# Recognition of a helical face on a zinc ribbon protein

The site on this bacterial TFIIB-type zinc ribbon-containing protein sets exposed aromatic rings beside charged side chains. A binder must cover a greasy surface while paying for any water it strips from the polar groups nearby.

Target sequence: MDSMEPPEKKCVFCGAALDGVAADESGEHRCRRCGTTGRFEGENLVAMFIPRYAARLMELEALEREISGEIDLEGMKGQYRDMGFIRKKHLERQRVLSEYAFLSHFRPFTEKW

Starting minibinder, 93 residues in three helices: SPPEEKIFSLKSQIIKQFEKLQRLLIKRKKARGDKKKSRKYLRKIRKVVRKIRKLIRQLAKVYAENPEIFGADNGASQAELPEETLNNVVARL

Folding the sequences together gives this model.
């Protein structure tokens, strides 16, 4: 009834309330729950960083390095190497690279428009 | 194989539509003083967003229907994060 206040601002990623969070001097807000930061000009969100994209891309980089290492280690066995294992790992690596390339198209989207 | 080819085609279409979305967002921003142009671009943006949501849901469906090829969980992030990007774009409108 007394709530004539403007609508509460919420994190555009996770929905957690941002009300009462003072913007720093640049007008940026950081969600305490998920770490997503946003900059607002009035009511318009003009820039955003989503840590979950960065985290997933880092995971994929680590997976690619691990899979590449497994391929190299098996290859060191020379004539005793298991080619079925190597072919399977190459397929896994290609799927990781495909996901990485695909997701990379969306990261700059949140930083540059 | 048909599932992997379908994934590639869907990803290509999604990327194309996100590129179109980005261009439309830039055009709308530049038309900020013109209410008629701003509304025109907003309608085009919403149309592209609906198309991208449909494509992302199709992508998720292909992964869900072929766990023997892609694994039970690994495809979900490829649909979830782009969907979350679209939700963030809509919140900016």
């Amino acid at each position: 009834m007394d709530s004539m206040e403007p609508p509460e601002k919420k994190c555009v990623f996770c929905g957690a309330a941002l009300d009462g969070v003072a913007a720093d001097e640049s007008g940026e807000h950081r969600c305490r729950r998920c770490g997503t930061t946003g900059r607002f000009e009035g009511e318009n969100l003009v820039a955003m960083f989503i840590p979950r994209y960065a985290a997933r891309l880092m995971e994929l980089e680590a997976l690619e390095r691990e899979i590449s290492g497994e391929i190299d280690l098996e290859g060191m066995k020379g004539q005793y190497r298991d080619m079925g294992f190597i072919r399977k790992k190459h397929l896994e690596r290609q799927r990781v690279l495909s996901e990485y390339a695909f997701l990379s198209h969306f990261r700059p989207f949140t930083e540059k428009w | 194989s048909p599932p992997e080819e379908k994934i590639f085609s869907l990803k290509s279409q999604i990327i194309k539509q996100f590129e179109k979305l980005q261009r439309l967002l830039i055009k709308r921003k530049k038309a900020r003083g013109d209410k008629k142009k701003s509304r025109k671009y907003l309608r085009k943006i919403r149309k592209v967003v609906r198309k991208i949501r449909k494509l992302i849901r199709q992508l998720a469906k292909v992964y869900a229907e072929n766990p023997e090829i892609f694994g039970a969980d690994n495809g979900a992030s490829q649909a979830e994060l782009p969907e979350e990007t679209l939700n963030n774009v809509v919140a900016r409108l």

All structures and mutational effects here are computed, and none is measured. Each mutant is made from, and compared with, the best binder so far, called the parent sequence.

## The aromatic face and its rim

The first mutation is arginine 92 to phenylalanine. The arginine lies against target Trp113 and hydrogen-bonds to the Thr110 backbone. This variant is predicted to bind less tightly than the parent sequence. No reliable bound arrangement emerges, possibly because a phenyl ring cannot supply that hydrogen bond.

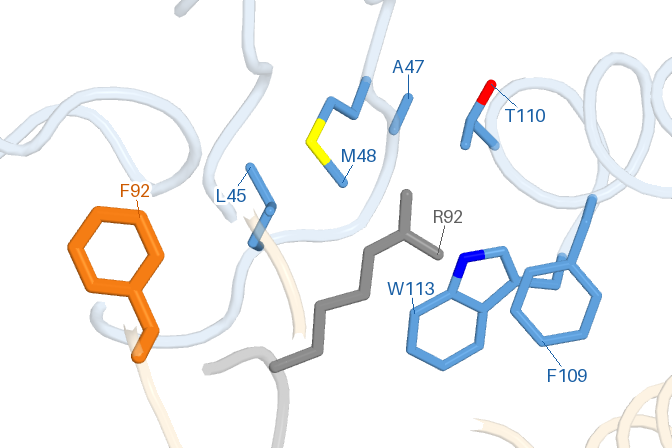
Arginine 92 to phenylalanine, overlaid on the parent's pose near target Thr110 and Trp113, with the old side chain gray, the new orange and target residues blue. In every panel, a dashed line is a polar contact in that particular model; the text goes by what most predictions agree on, which may be fewer bonds.

Lysine 11 to methionine comes with alanine 76 to glutamine. The lysine hydrogen-bonds to target Ser98 and touches Phe102, while the alanine has no steady partner. Relative to the parent sequence, the pair is expected to bind far worse. Its placement is uncertain. Losing the polar tip at 11 may matter, though neither mutation is isolated.

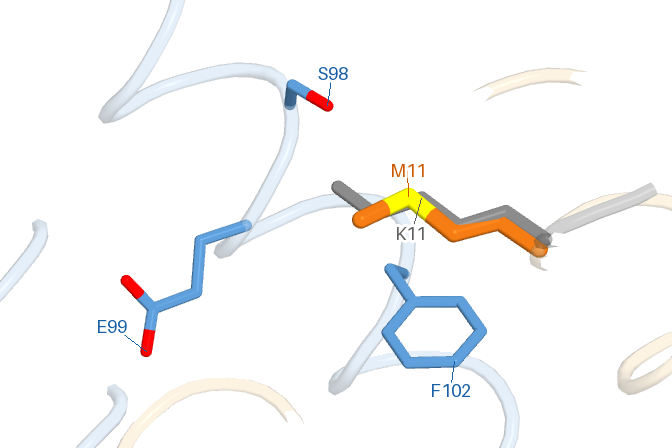
Lysine 11 to methionine, overlaid on the parent's pose near target Ser98 and Phe102.

Isoleucine 15 to histidine and asparagine 88 to alanine replace, respectively, a contact with target Phe102 and His105 and one with Val12. The predicted consequence is greatly weakened binding. Without a dependable pose, the loss cannot be traced to either mutation.

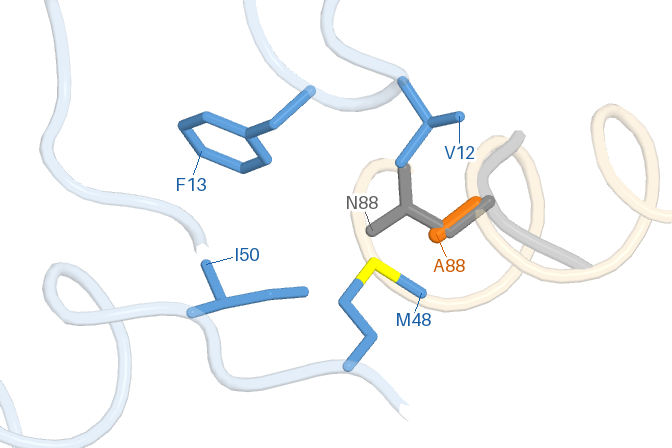
Asparagine 88 to alanine, overlaid on the parent's pose near target Val12 and Phe13.

Isoleucine 15 to glutamate changes that same neighbor of target Phe102 and His105 alone. The prediction is a much worse binder, again with no settled pose. Burying a carboxylate against a phenyl ring probably costs hydration that nothing repays.

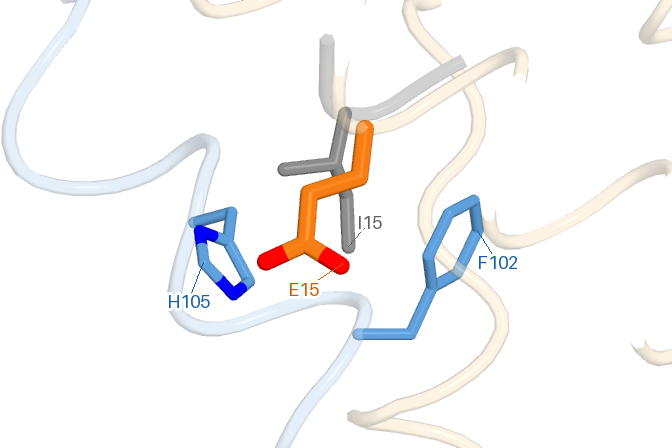
Isoleucine 15 to glutamate, overlaid on the parent's pose near target Phe102 and His105.

## The binder's third helix and its surroundings

Glutamate 84 to glycine removes a side chain that touches target Phe13 and forms a salt bridge with Arg52. The variant is predicted to bind more tightly and becomes the parent sequence. Glycine only grazes Phe13, so the glutamate may have cost more in crowding or desolvation than its salt bridge returned.

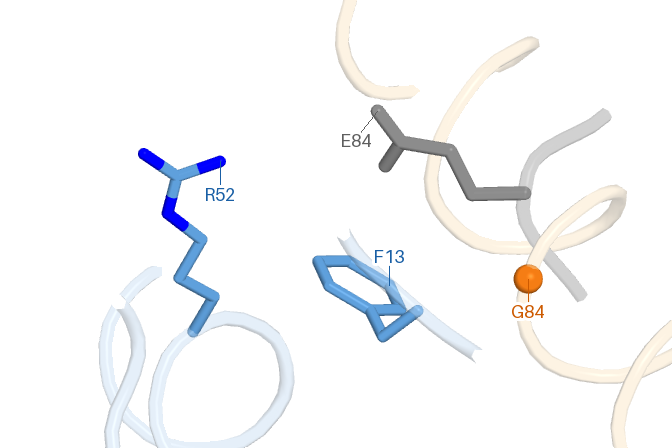
Glutamate 84 to glycine, beside target Phe13 and Arg52.

Serine 77 to aspartate is paired with threonine 85 to tyrosine. The serine hydrogen-bonds to target Arg56 and Glu99, and the threonine meets Phe109 and Thr110. Against the parent sequence, this mutant is expected to bind worse. Asp77 pairs with target Arg52, and Tyr85 additionally reaches Ile50 and Phe106, but binder Ile14 leaves target Phe106. The larger ring may displace existing packing, or the serine's bonds may be missed.

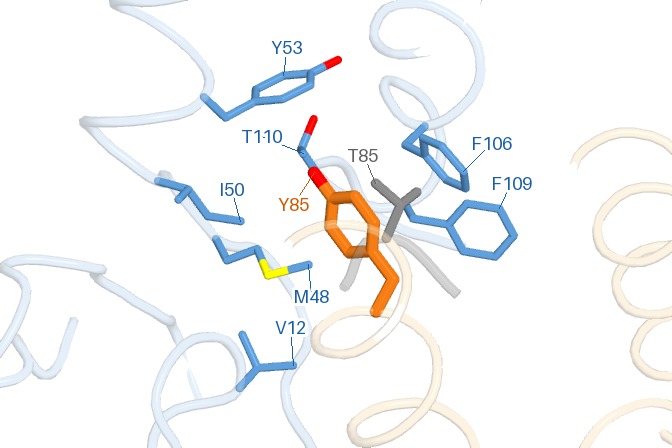
Threonine 85 to tyrosine, among target Ile50, Phe106, Phe109 and Thr110.

Glycine 84 to phenylalanine puts a ring where the binder just brushes target Phe13. The computed consequence is weakened binding. The ring touches target Val12, Phe13, Ala47 and Ile50, while binder Pro82 loses target Leu103. Since glycine outperforms both larger residues, bulk here probably hinders the seating of the helix.

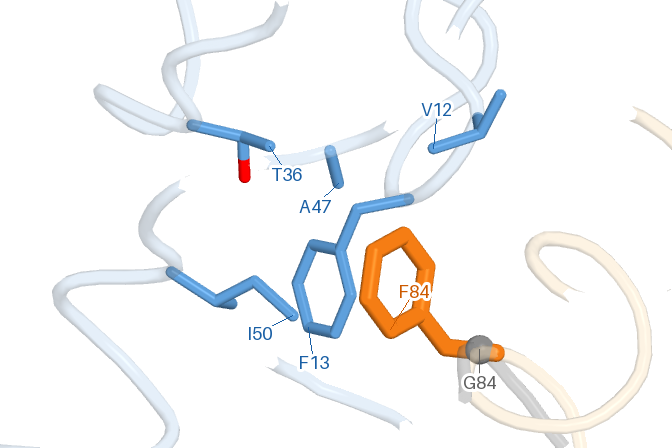
Glycine 84 to phenylalanine, among target Val12, Phe13, Ala47 and Ile50.

Isoleucine 15 to glutamine accompanies serine 77 to tryptophan. The isoleucine now touches target Phe102, His105 and Phe106, and the serine bonds to Arg56 and Glu99. The mutant is modelled as a far worse binder. Gln15 loses target Phe106, and Trp77 rests on Arg52 and Arg56 without the hydrogen bonds. Either may contribute, although the result fits a need for nonpolar character at 15.

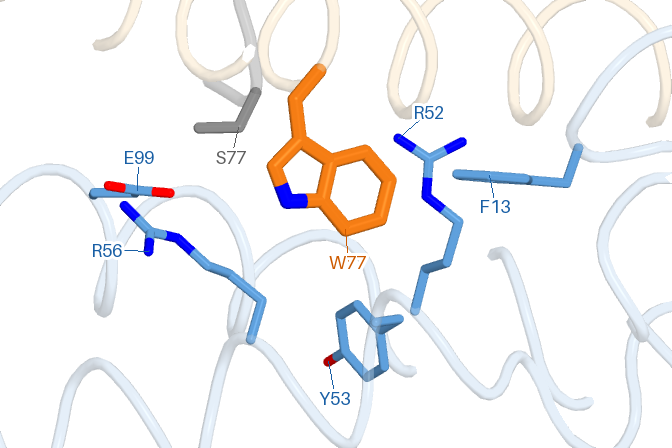
Serine 77 to tryptophan, near target Arg52, Arg56 and Glu99.

Leucine 59 to aspartate and isoleucine 69 to valine alter the second helix and the following loop. The leucine touches target Phe102, and the isoleucine's backbone hydrogen-bonds to Arg95. This variant is predicted to bind less tightly. Neither new residue keeps a steady contact, and a charge is plausibly a poor substitute for leucine beside a ring.

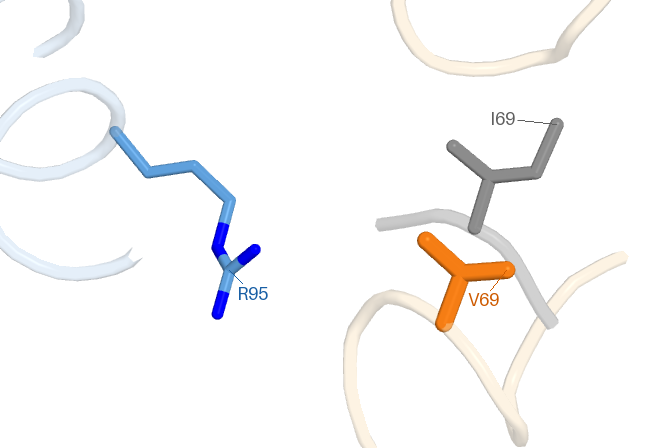
Isoleucine 69 to valine, near target Arg95.

Aspartate 73 to glycine comes with leucine 81 to glutamate. The aspartate has no steady contact, whereas the leucine nestles among target Phe13, Arg52, Tyr53, Arg56 and Leu103. Relative to the parent sequence, predicted binding is far worse. Gly73 stays unengaged, and Glu81 retains only Leu103. Despite its arginines, this pocket seems to prefer a hydrocarbon.

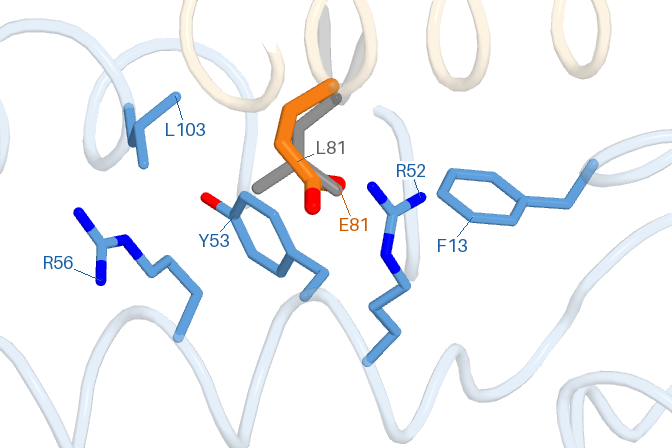
Leucine 81 to glutamate, among target Arg52, Tyr53, Arg56 and Leu103.

## Along the target's phenylalanine ridge

Phenylalanine 8 to tyrosine is combined with proline 82 to alanine. The phenylalanine has no steady partner, and the proline touches target Phe102, Leu103 and Phe106. The predicted consequence is strengthened binding, and both mutations are carried forward. Tyr8 makes no steady contact, Ala82 keeps target Phe106, and binder Thr85 now reaches that ring too. Alanine may regularize the helix, but the contacts alone do not explain the gain.

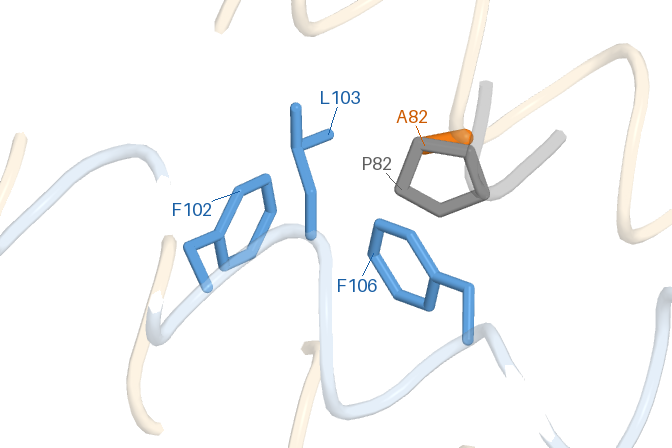
Proline 82 to alanine, facing target Phe102, Leu103 and Phe106.

Lysine 11 to glutamine joins phenylalanine 18 to leucine. In this parent the lysine touches only target Phe102, and the phenylalanine meets Phe106 and Phe109. The prediction is a better binder, which becomes the parent sequence. Gln11 adds a hydrogen bond to target Ser98, and Leu18 adds His105. Binder Glu4 and Tyr8 also settle against target Arg95, suggesting that the pair seats the first helix more closely.

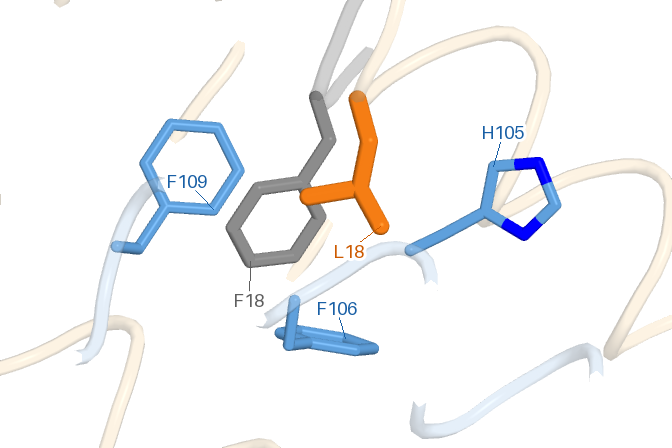
Phenylalanine 18 to leucine, against target His105, Phe106 and Phe109.

Glutamine 11 to methionine alone replaces the residue that bonds to target Ser98 and touches Phe102. The variant is predicted to bind less tightly. Methionine touches both but forms no hydrogen bond, and binder Glu4 and Tyr8 lose their packing against target Arg95. Like the earlier methionine mutant, this points to a preference for a polar tip.

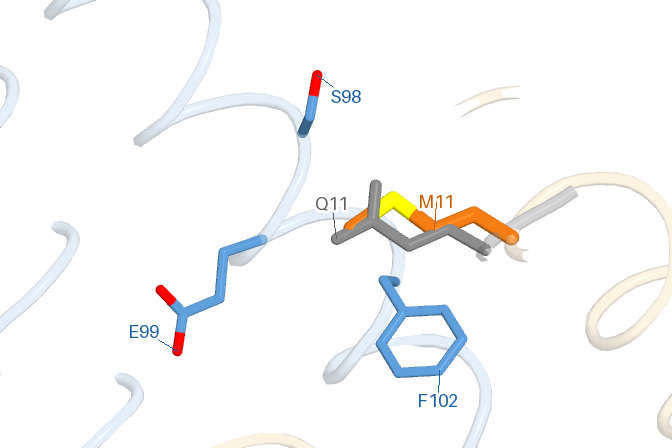
Glutamine 11 to methionine, beside target Ser98, Glu99 and Phe102.

Leucine 21 to arginine comes with glutamine 78 to asparagine. The leucine covers target Phe109, and the glutamine lies along Glu99 and Phe102. Compared with the parent sequence, the pair is expected to bind worse. Asn78 hydrogen-bonds to target Arg56 and Glu99, but Arg21 finds no steady partner and binder Leu18 also loses target Phe109. The new polar bonds apparently fail to offset the lost packing.

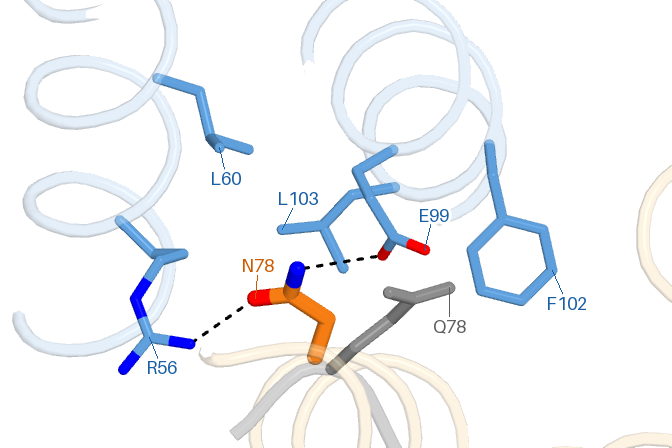
Glutamine 78 to asparagine, near target Arg56, Glu99 and Phe102.

## The flanks at target Arg95 and Trp113

Phenylalanine 70 to glutamine is paired with valine 89 to glutamine. The phenylalanine rests on target Arg95, and the valine on Phe109 and Trp113. The computed consequence is roughly preserved binding, and the parent sequence stays. Gln70 disengages and Gln89 keeps only Phe109, so the lost contacts probably contribute little.

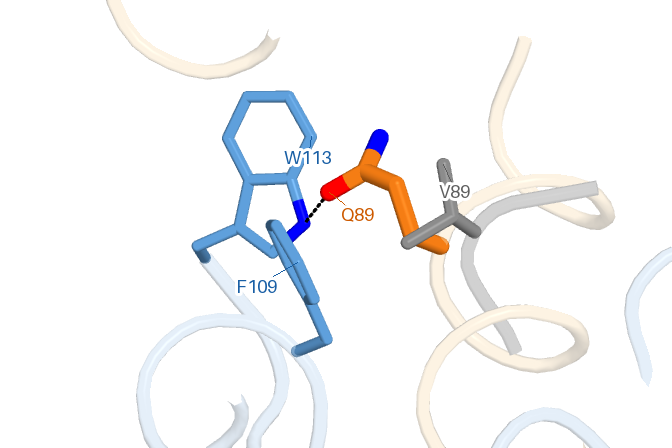
Valine 89 to glutamine, beside target Phe109 and Trp113.

Leucine 25 to isoleucine and phenylalanine 70 to asparagine replace a residue that skims target Phe109 and, again, the partner of Arg95. The change is predicted to be about neutral and is not kept. Ile25 lightly brushes target Phe109 and Trp113, while Asn70 has no steady contact, again suggesting that the ring at 70 is dispensable.

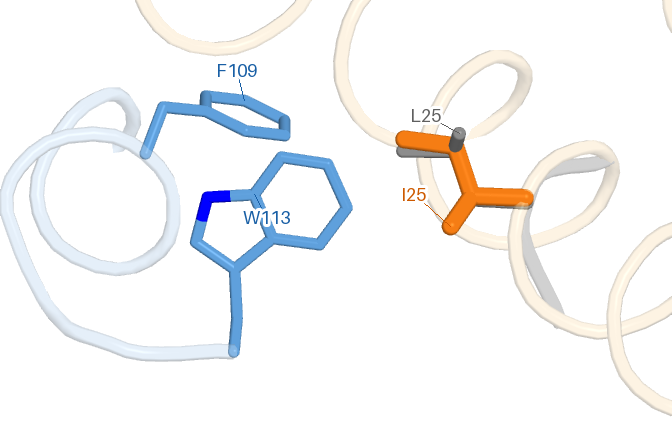
Leucine 25 to isoleucine, near target Phe109 and Trp113.

## The interface as a whole

The best design carries phenylalanine 8 to tyrosine, lysine 11 to glutamine, phenylalanine 18 to leucine, proline 82 to alanine and glutamate 84 to glycine. Its interface is confidently modelled, and it is predicted to bind far better than the starting design.

Final sequence: SPPEEKIYSLQSQIIKQLEKLQRLLIKRKKARGDKKKSRKYLRKIRKVVRKIRKLIRQLAKVYAENPEIFGADNGASQAELAEGTLNNVVARL

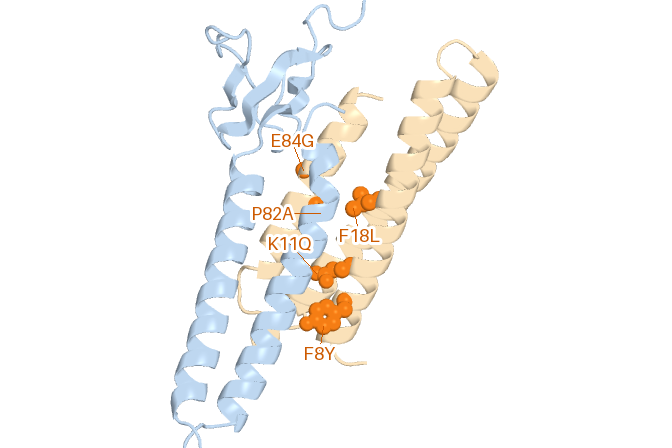
The final complex, with the target pale blue, the binder pale orange and side chains that differ from the start as orange spheres.

The predictions favor aliphatic cover for target Phe102, Phe106 and Phe109, supplied by binder Ile14, Ile15, Leu18, Leu21 and Leu59, with binder Leu81 filling the pocket beside target Tyr53. They also favor a hydrogen-bonding side chain at binder position 11, facing target Ser98, and glycine at binder position 84. The binder's Tyr8 and Ala82 are supported as a pair, and Leu18 only together with Gln11. At the rim, binder Arg92, which now pairs with target Glu41, is preferred to phenylalanine, while positions 70 and 89 appear to tolerate amides.

The predictions disfavor polar residues at 15, methionine at 11 and bulk at 84. On the less direct evidence of double mutants, they also disfavor charges at 21, 59 and 81. Added contacts tend not to improve modelled binding when existing nonpolar packing is lost in exchange.